# A minibinder against an AP-4 sigma subunit from Daphnia

The target was the Daphnia AP-4 complex subunit sigma-1/sw-like protein.

Target sequence: MFRFCAISNLNGEVKFSHYFESVLCAVTNLEREVVQECLNTGDKQGVIKRSDCLAVFKREGILCVVIGAVPSANVNIASDLLHCFAFILTNHLKNKTEMQTVHNKEVIHNILTQMVRGSVLETRISHIPALHDFQMQGGSEY

Starting binder, the first template: SELEEIRKQATVLPHFFRARLLEQELLERGVSPAEARRIFLERIAELEKLLAGSPKAEAKVKAFFDERRAVAIKFNAEQERRRALNQ

Predicted starting complex, target first:
């Protein structure tokens, strides 16, 4: 079960947070601690295993993208969420700046909601809904 | 157009992840790894059809799918080995 997605700058300042479940009072402190641990590794990507959290992270330019899940979560599935999301961010946020992340929060929330929402027992995906929220601004409107 | 190719990429990738979630759910329900993988690959093939006519998006997304597929194959093989040892 996924708990949060955080996007920080390389100084550990969280610029975007998405919670996949009802907000718990301790999640903000956990998020900050996990982001700092990810940055302290010095790695471009990796896995942080804690007693209270399984986290996967990837640096995308000047941003760090972090997915936090329950400790028992499947690391491969968490990694797939992280890499799918990072790929979308790369193609949507051409410059990968803190300003574009803050500017596109609603779009980013919608993407994450669509990725993790609902039943997964679908037998066909030929009716993929358009993610027209990607048509919002982000430097591609000219 | 380049905007259309970007839009197609952003459309199909959430569904790639959901196909991975389905594969994992099938494994948890006792579907064999081979059957769960076959269903996953069928869904990925449908996603790749949506990229037809968008060669830049198709190339990028296909490379991404291939990378994630290889990681999942290795992970599933490790899980199968662990189950066999525990029985």

All structures and effects on binding described here were computed, and none was measured.

## 1. H15->E and E23->S

The first-helix substitutions H15->E and E23->S were predicted to be deleterious. Position 15 exchanged packing on target I128 for a salt bridge with target R117, while position 23 made no steady contact in either form. Binder R18 lost its hydrogen bond to the backbone of target S119, and binder E25 gained one to that of V120. The new polar contacts apparently did not repay the losses.

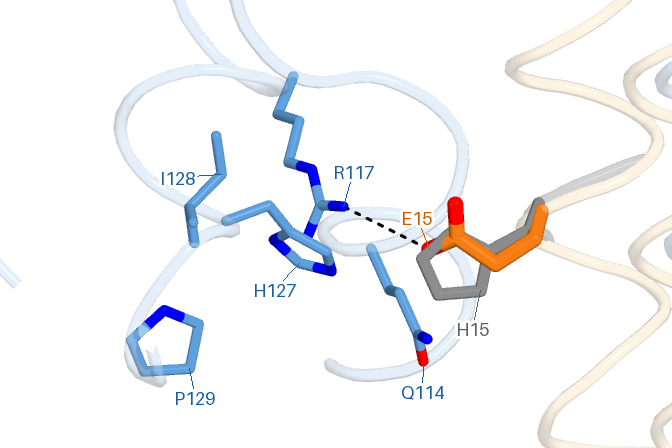
H15->E near target R117 and I128, with the old side chain gray, the new one orange and target residues blue. Each close-up shows one of several predicted models, with close polar atoms joined by dashes; the text counts only contacts that most of the models share.

## 2. F17->Y and R18->K

With F17->Y and R18->K in the first helix, the mutant ranked far worse. No reliable pose emerged. In the template, F17 lay among target F2, I77, D80, L81 and M115, and R18 donated hydrogen bonds to the backbone of target R117 and S119. A hydroxyl may have been costly in so nonpolar a pocket, although the two substitutions were not separated.

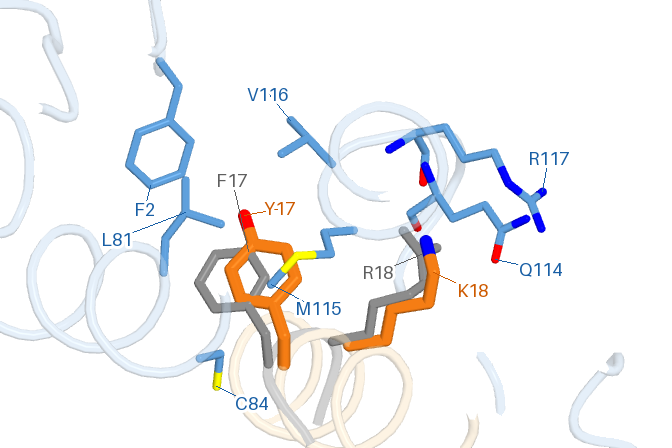
F17->Y and R18->K laid onto the template's pose, near target F2, L81, M115 and R117.

## 3. Q9->R, F64->I and F75->R

Combining Q9->R in the first helix with F64->I and F75->R in the third gave a much poorer predicted binder. The model could not place it confidently. Q9 had hydrogen-bonded to target N91, F64 had covered target H83, C84 and F87, and F75 had rested on target N74 and N76. Removing two broad aromatic surfaces at once was a plausible cause.

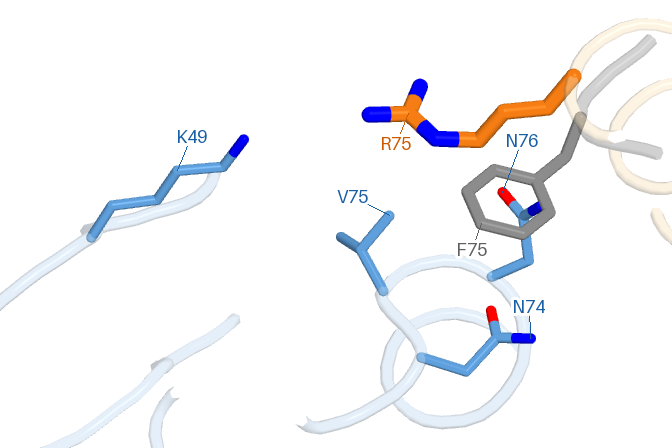
F75->R beside target N74 and N76.

## 4. H15->K, R18->K and L21->V

Together, H15->K, R18->K and L21->V in the first helix were predicted to be neutral. In a shifted pose, K15 had no steady partner, and V21 left target V120 to graze I77. K18 still donated a backbone hydrogen bond, now to target G118. This tolerance of lysine suggested that tyrosine had been the greater problem in mutant 2.

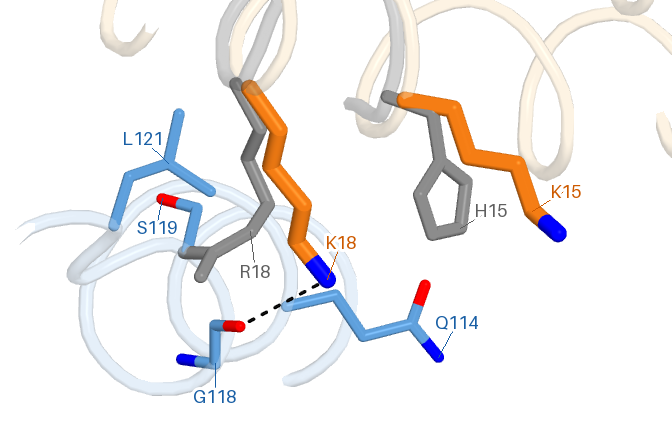
R18->K and H15->K near target G118 and S119, with the old binder laid onto the new pose.

## 5. A10->Y and R68->H

A10->Y in the first helix and R68->H in the third made binding less likely, by the model. The binder shifted, and position 10 moved from target F134 to H92 and I111. H68 hydrogen-bonded to target D80 but lacked the arginine's salt bridge and its contacts with target S79 and H83. A shorter, mostly uncharged side chain probably suited this acidic site less well, and the bulky tyrosine may have contributed.

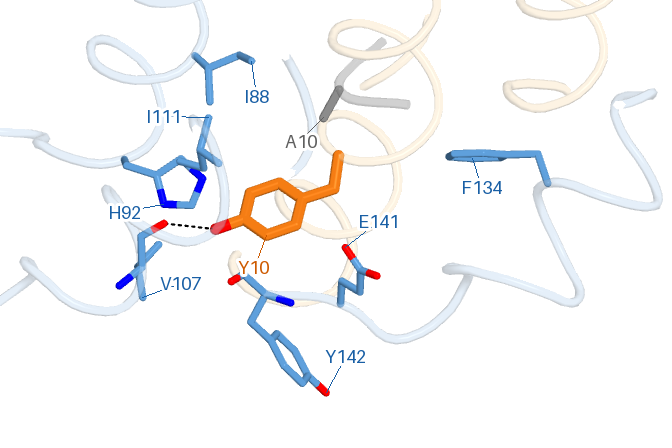
A10->Y among target H92, I111 and F134.

## 6. A10->L, R43->M and K60->D

The mutant carrying A10->L, R43->M and K60->D, one in each helix, ranked worse. The pose moved, taking position 10 from target F134 to L93. M43 gave up the packing on target I125 and only brushed L131, while position 60 stayed marginal. Both enlargements of A10 had thus accompanied a displaced, poorer-ranked binder, hinting at limited room there.

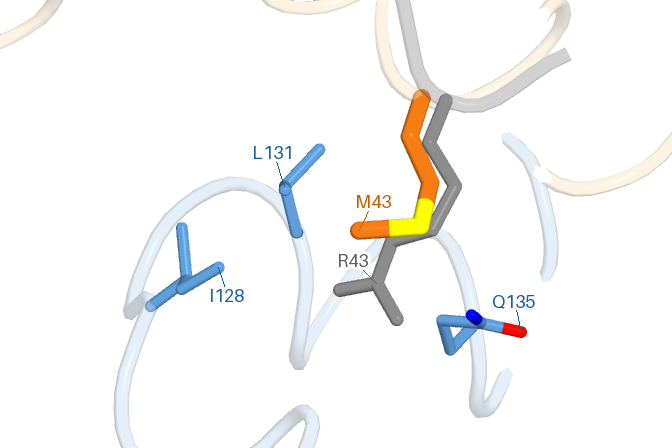
R43->M near target I128 and L131, with the old binder laid onto the new pose.

## 7. L13->Q and F64->W

L13->Q in the first helix and F64->W in the third left predicted binding about the same. After a shift in pose, Q13 retained target F87 and I88 and added C84. W64 kept target C84 and F87 but lost H83. Both side chains still covered this helical face, which perhaps mattered more than their exact identity.

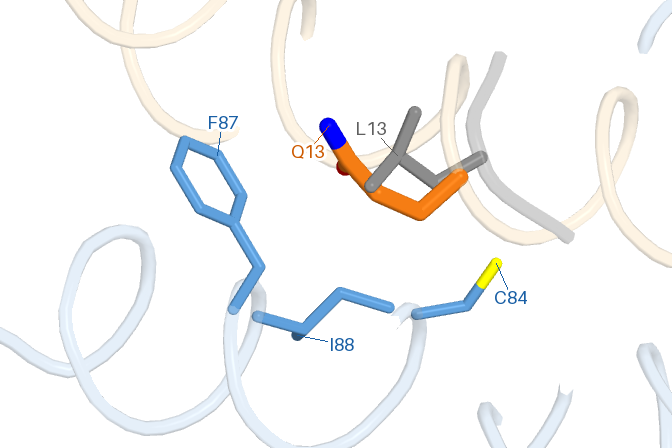
L13->Q against target C84, F87 and I88.

## 8. R20->L and E46->Y

R20->L in the first helix, paired with E46->Y in the second, was predicted to be strongly deleterious. The complex had no dependable pose. E46 had scarcely reached target I125, whereas R20 had formed a salt bridge with target D80. Leucine could not supply that charge, making it the likelier liability.

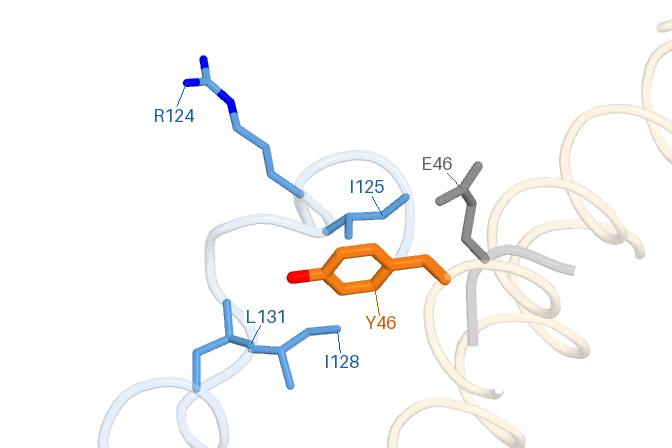
E46->Y near target I125 and I128.

## 9. Q9->N, R20->Y and A72->L

By the model, Q9->N and R20->Y in the first helix, with A72->L in the third, left the mutant far less likely to bind. Its placement was uncertain. The substitutions shortened the partner of target N91, added bulk beside target N76 and again removed a positive charge from beside target D80. That loss, shared with mutant 8, pointed to the R20 salt bridge as important.

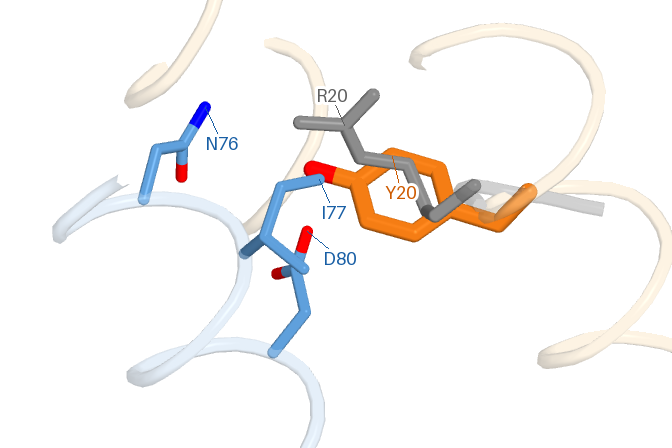
R20->Y laid onto the template's pose, near target N76, I77 and D80.

## 10. F17->L and L21->F

The first-helix pair F17->L and L21->F ranked far worse. L17 stayed with target D80, L81 and M115 and added C84, but no longer reached F2 or I77. F21 took over those two contacts and left target V120 as the pose shifted. Two side chains sharing the pocket seemed a poor replacement for one well-seated ring.

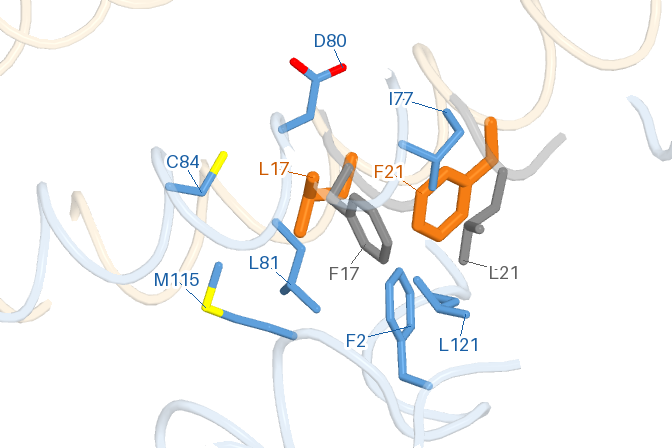
F17->L and L21->F among target F2, I77, L81 and M115.

## 11. F16->H and Q24->G

A poorer predicted binder resulted from F16->H and Q24->G in the first helix. Position 16 lost target C84, position 24 lost target I77, and binder L21 and E25 both came away from target V120. Reduced packing probably explained the result, and glycine may also have loosened the helix.

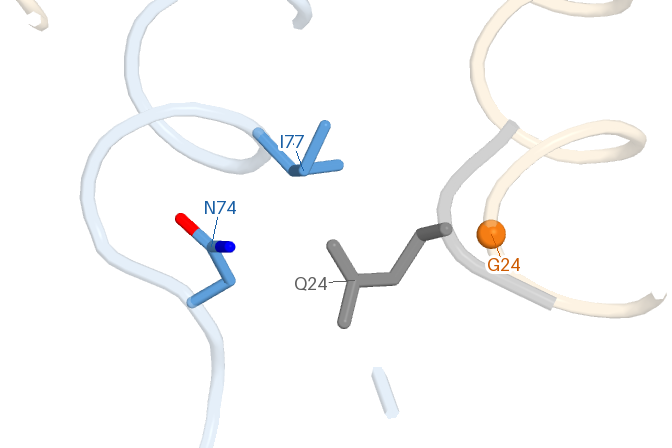
Q24->G near target N74 and I77.

## 12. R7->I and A72->D

R7->I in the first helix and A72->D in the third hardly changed the ranking. Two glancing contacts became firmer: I7 packed against target Q135, and D72 hydrogen-bonded to target N76. Binder H15 lost target I128. These gains at the rim appeared to add little overall.

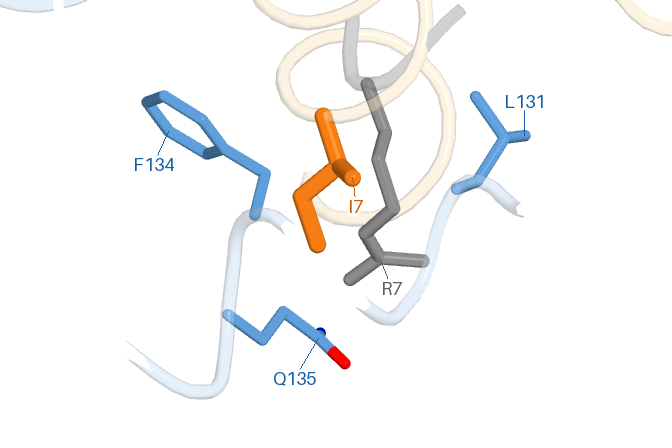
R7->I beside target F134 and Q135.

## 13. T11->L and R18->F

The model judged T11->L and R18->F, both in the first helix, highly deleterious. It found no trustworthy pose. T11 had only skimmed the target loop from I128 to L131. Phenylalanine at 18, unlike arginine or lysine, had no side-chain donor for the backbone around target R117, which may have been the larger loss.

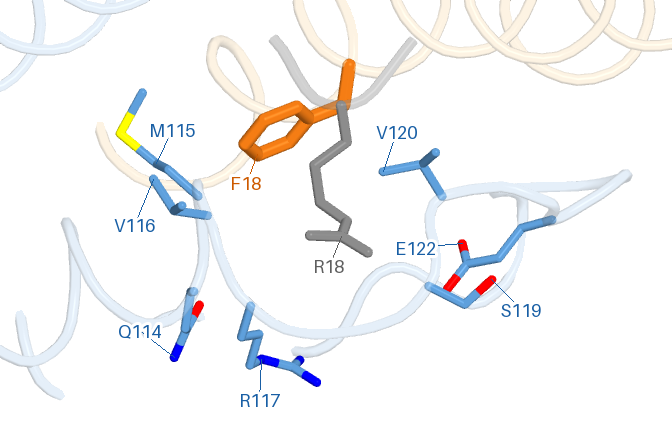
R18->F laid onto the template's pose, near target M115, R117 and S119.

## 14. Q9->I and L21->V

With Q9->I and L21->V in the first helix, the mutant was a far better predicted binder and became the template. I9 replaced a hydrogen bond to target N91 with packing on both N91 and F87. The pose shifted, binder L13 gained target C84, and V21 left target V120 for a light touch on I77. Nonpolar cover for the F87 ring was a plausible explanation, since V21 had also appeared in neutral mutant 4, but neither substitution was tested alone.

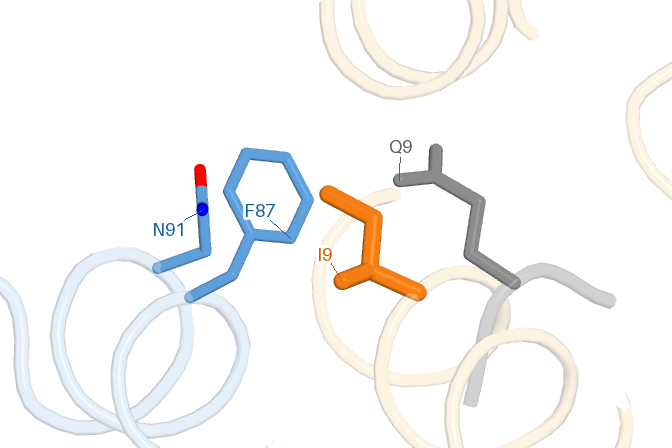
Q9->I against target F87 and N91.

## 15. E2->Q, H15->F and E25->M

Adding E2->Q, H15->F and E25->M to the first helix gave a mutant that ranked worse. Position 2 remained barely in reach of target K94. In a shifted pose, F15 gained packing on target R124 and I125, and M25 on target L121, where the old side chains had made little or no contact. These gains did not explain the decline.

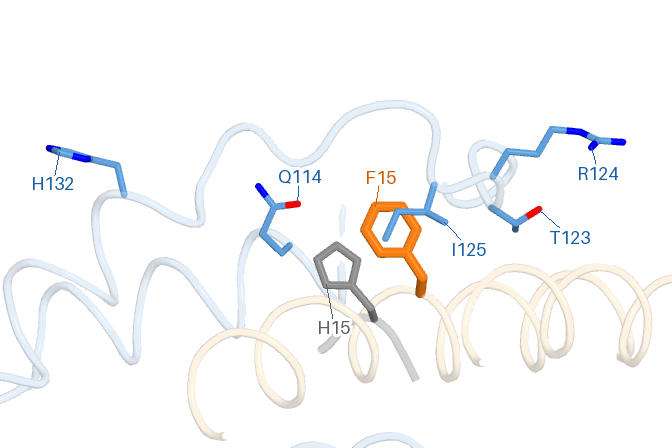
H15->F near target R124 and I125.

## 16. I6->L, L13->T and P14->I

I6->L, L13->T and P14->I, all in the first helix, were predicted to be beneficial and were carried forward. L6 added target N91 to H92, and T13 kept target C84, F87 and I88. I14 traded target I88 for I111 while retaining Q114 and M115. As the pose adjusted, binder F17 gained target C84 and binder V61 gained F87. Closer nonpolar packing, or a more regular helix without proline, could have accounted for the joint effect.

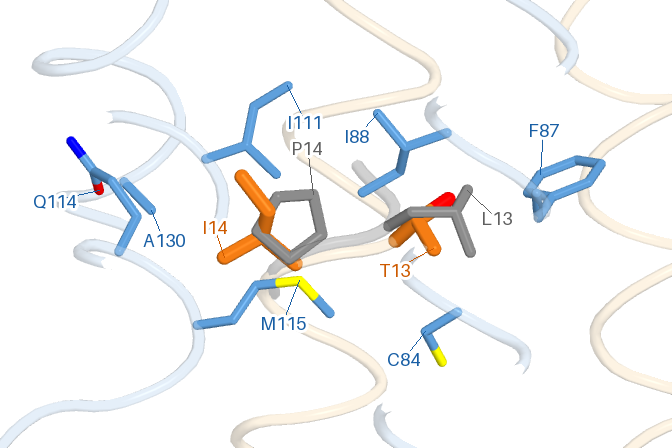
P14->I and L13->T near target C84, F87, I88, I111 and M115.

## 17. I39->V and A63->P

I39->V in the second helix and A63->P in the third made binding more likely, by the model, and both entered the template. Neither position touched the target steadily before or after, and binder K60 lost a hydrogen bond to target N91. The contacts offered no explanation, though an effect on the binder's own fold was possible.

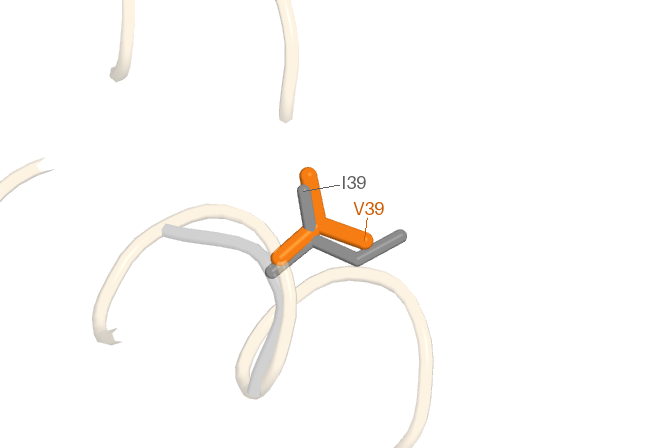
I39->V, with no target residue close enough to be drawn.

## 18. E25->V, R43->V and E46->L

The predicted effect of E25->V in the first helix, with R43->V and E46->L in the second, was neutral, so the template stayed. V25 lost both packing and a backbone hydrogen bond at target L121. V43 exchanged a backbone hydrogen bond at target I125 for packing on I128, from which position 46 largely withdrew. These particular hydrogen bonds seemed dispensable.

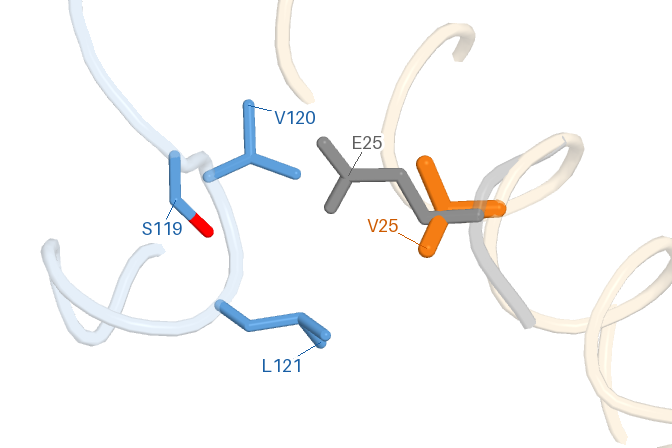
E25->V near target V120 and L121.

## The final design and the target's preferences

The best design was mutant 17, which carried I6->L, Q9->I, L13->T, P14->I, L21->V, I39->V and A63->P. It ranked far better than the start and had a confidently predicted interface.

Final sequence: SELEELRKIATVTIHFFRARVLEQELLERGVSPAEARRVFLERIAELEKLLAGSPKAEAKVKPFFDERRAVAIKFNAEQERRRALNQ

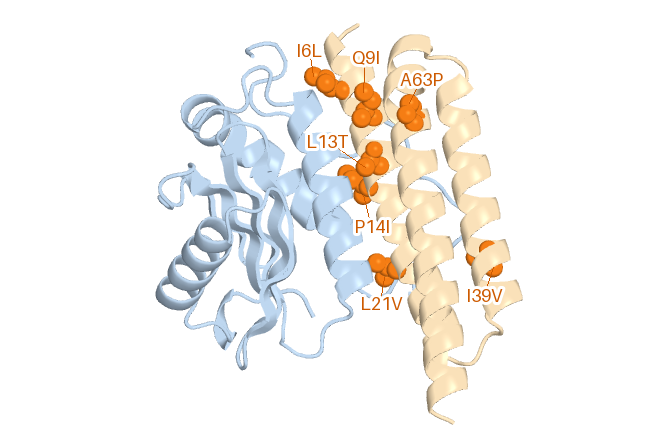
The final complex, with the target pale blue, the binder pale orange and side chains that differ from the start as orange spheres.

The predictions favored a nonpolar core supplied by the binder's first and third helices, with the caveat that every mutant combined substitutions. Phenylalanine at 17 filled the pocket around target F2, I77, L81 and M115. Isoleucine at 9 and an aromatic ring at 64 covered target F87, and isoleucine at 14 lay against target M115. Position 13 accepted leucine, glutamine or threonine, and valine sufficed at 21.

Beside this core, the model preferred arginines at 20 and 68 to pair with target D80, and a donor such as arginine or lysine at 18 for the target backbone between M115 and S119. It disfavored mutants that replaced F17, removed those charges or that donor, enlarged A10, or stripped the packing from positions 16 and 24. Extra contacts at rim positions 7, 15 and 72 brought no predicted gain.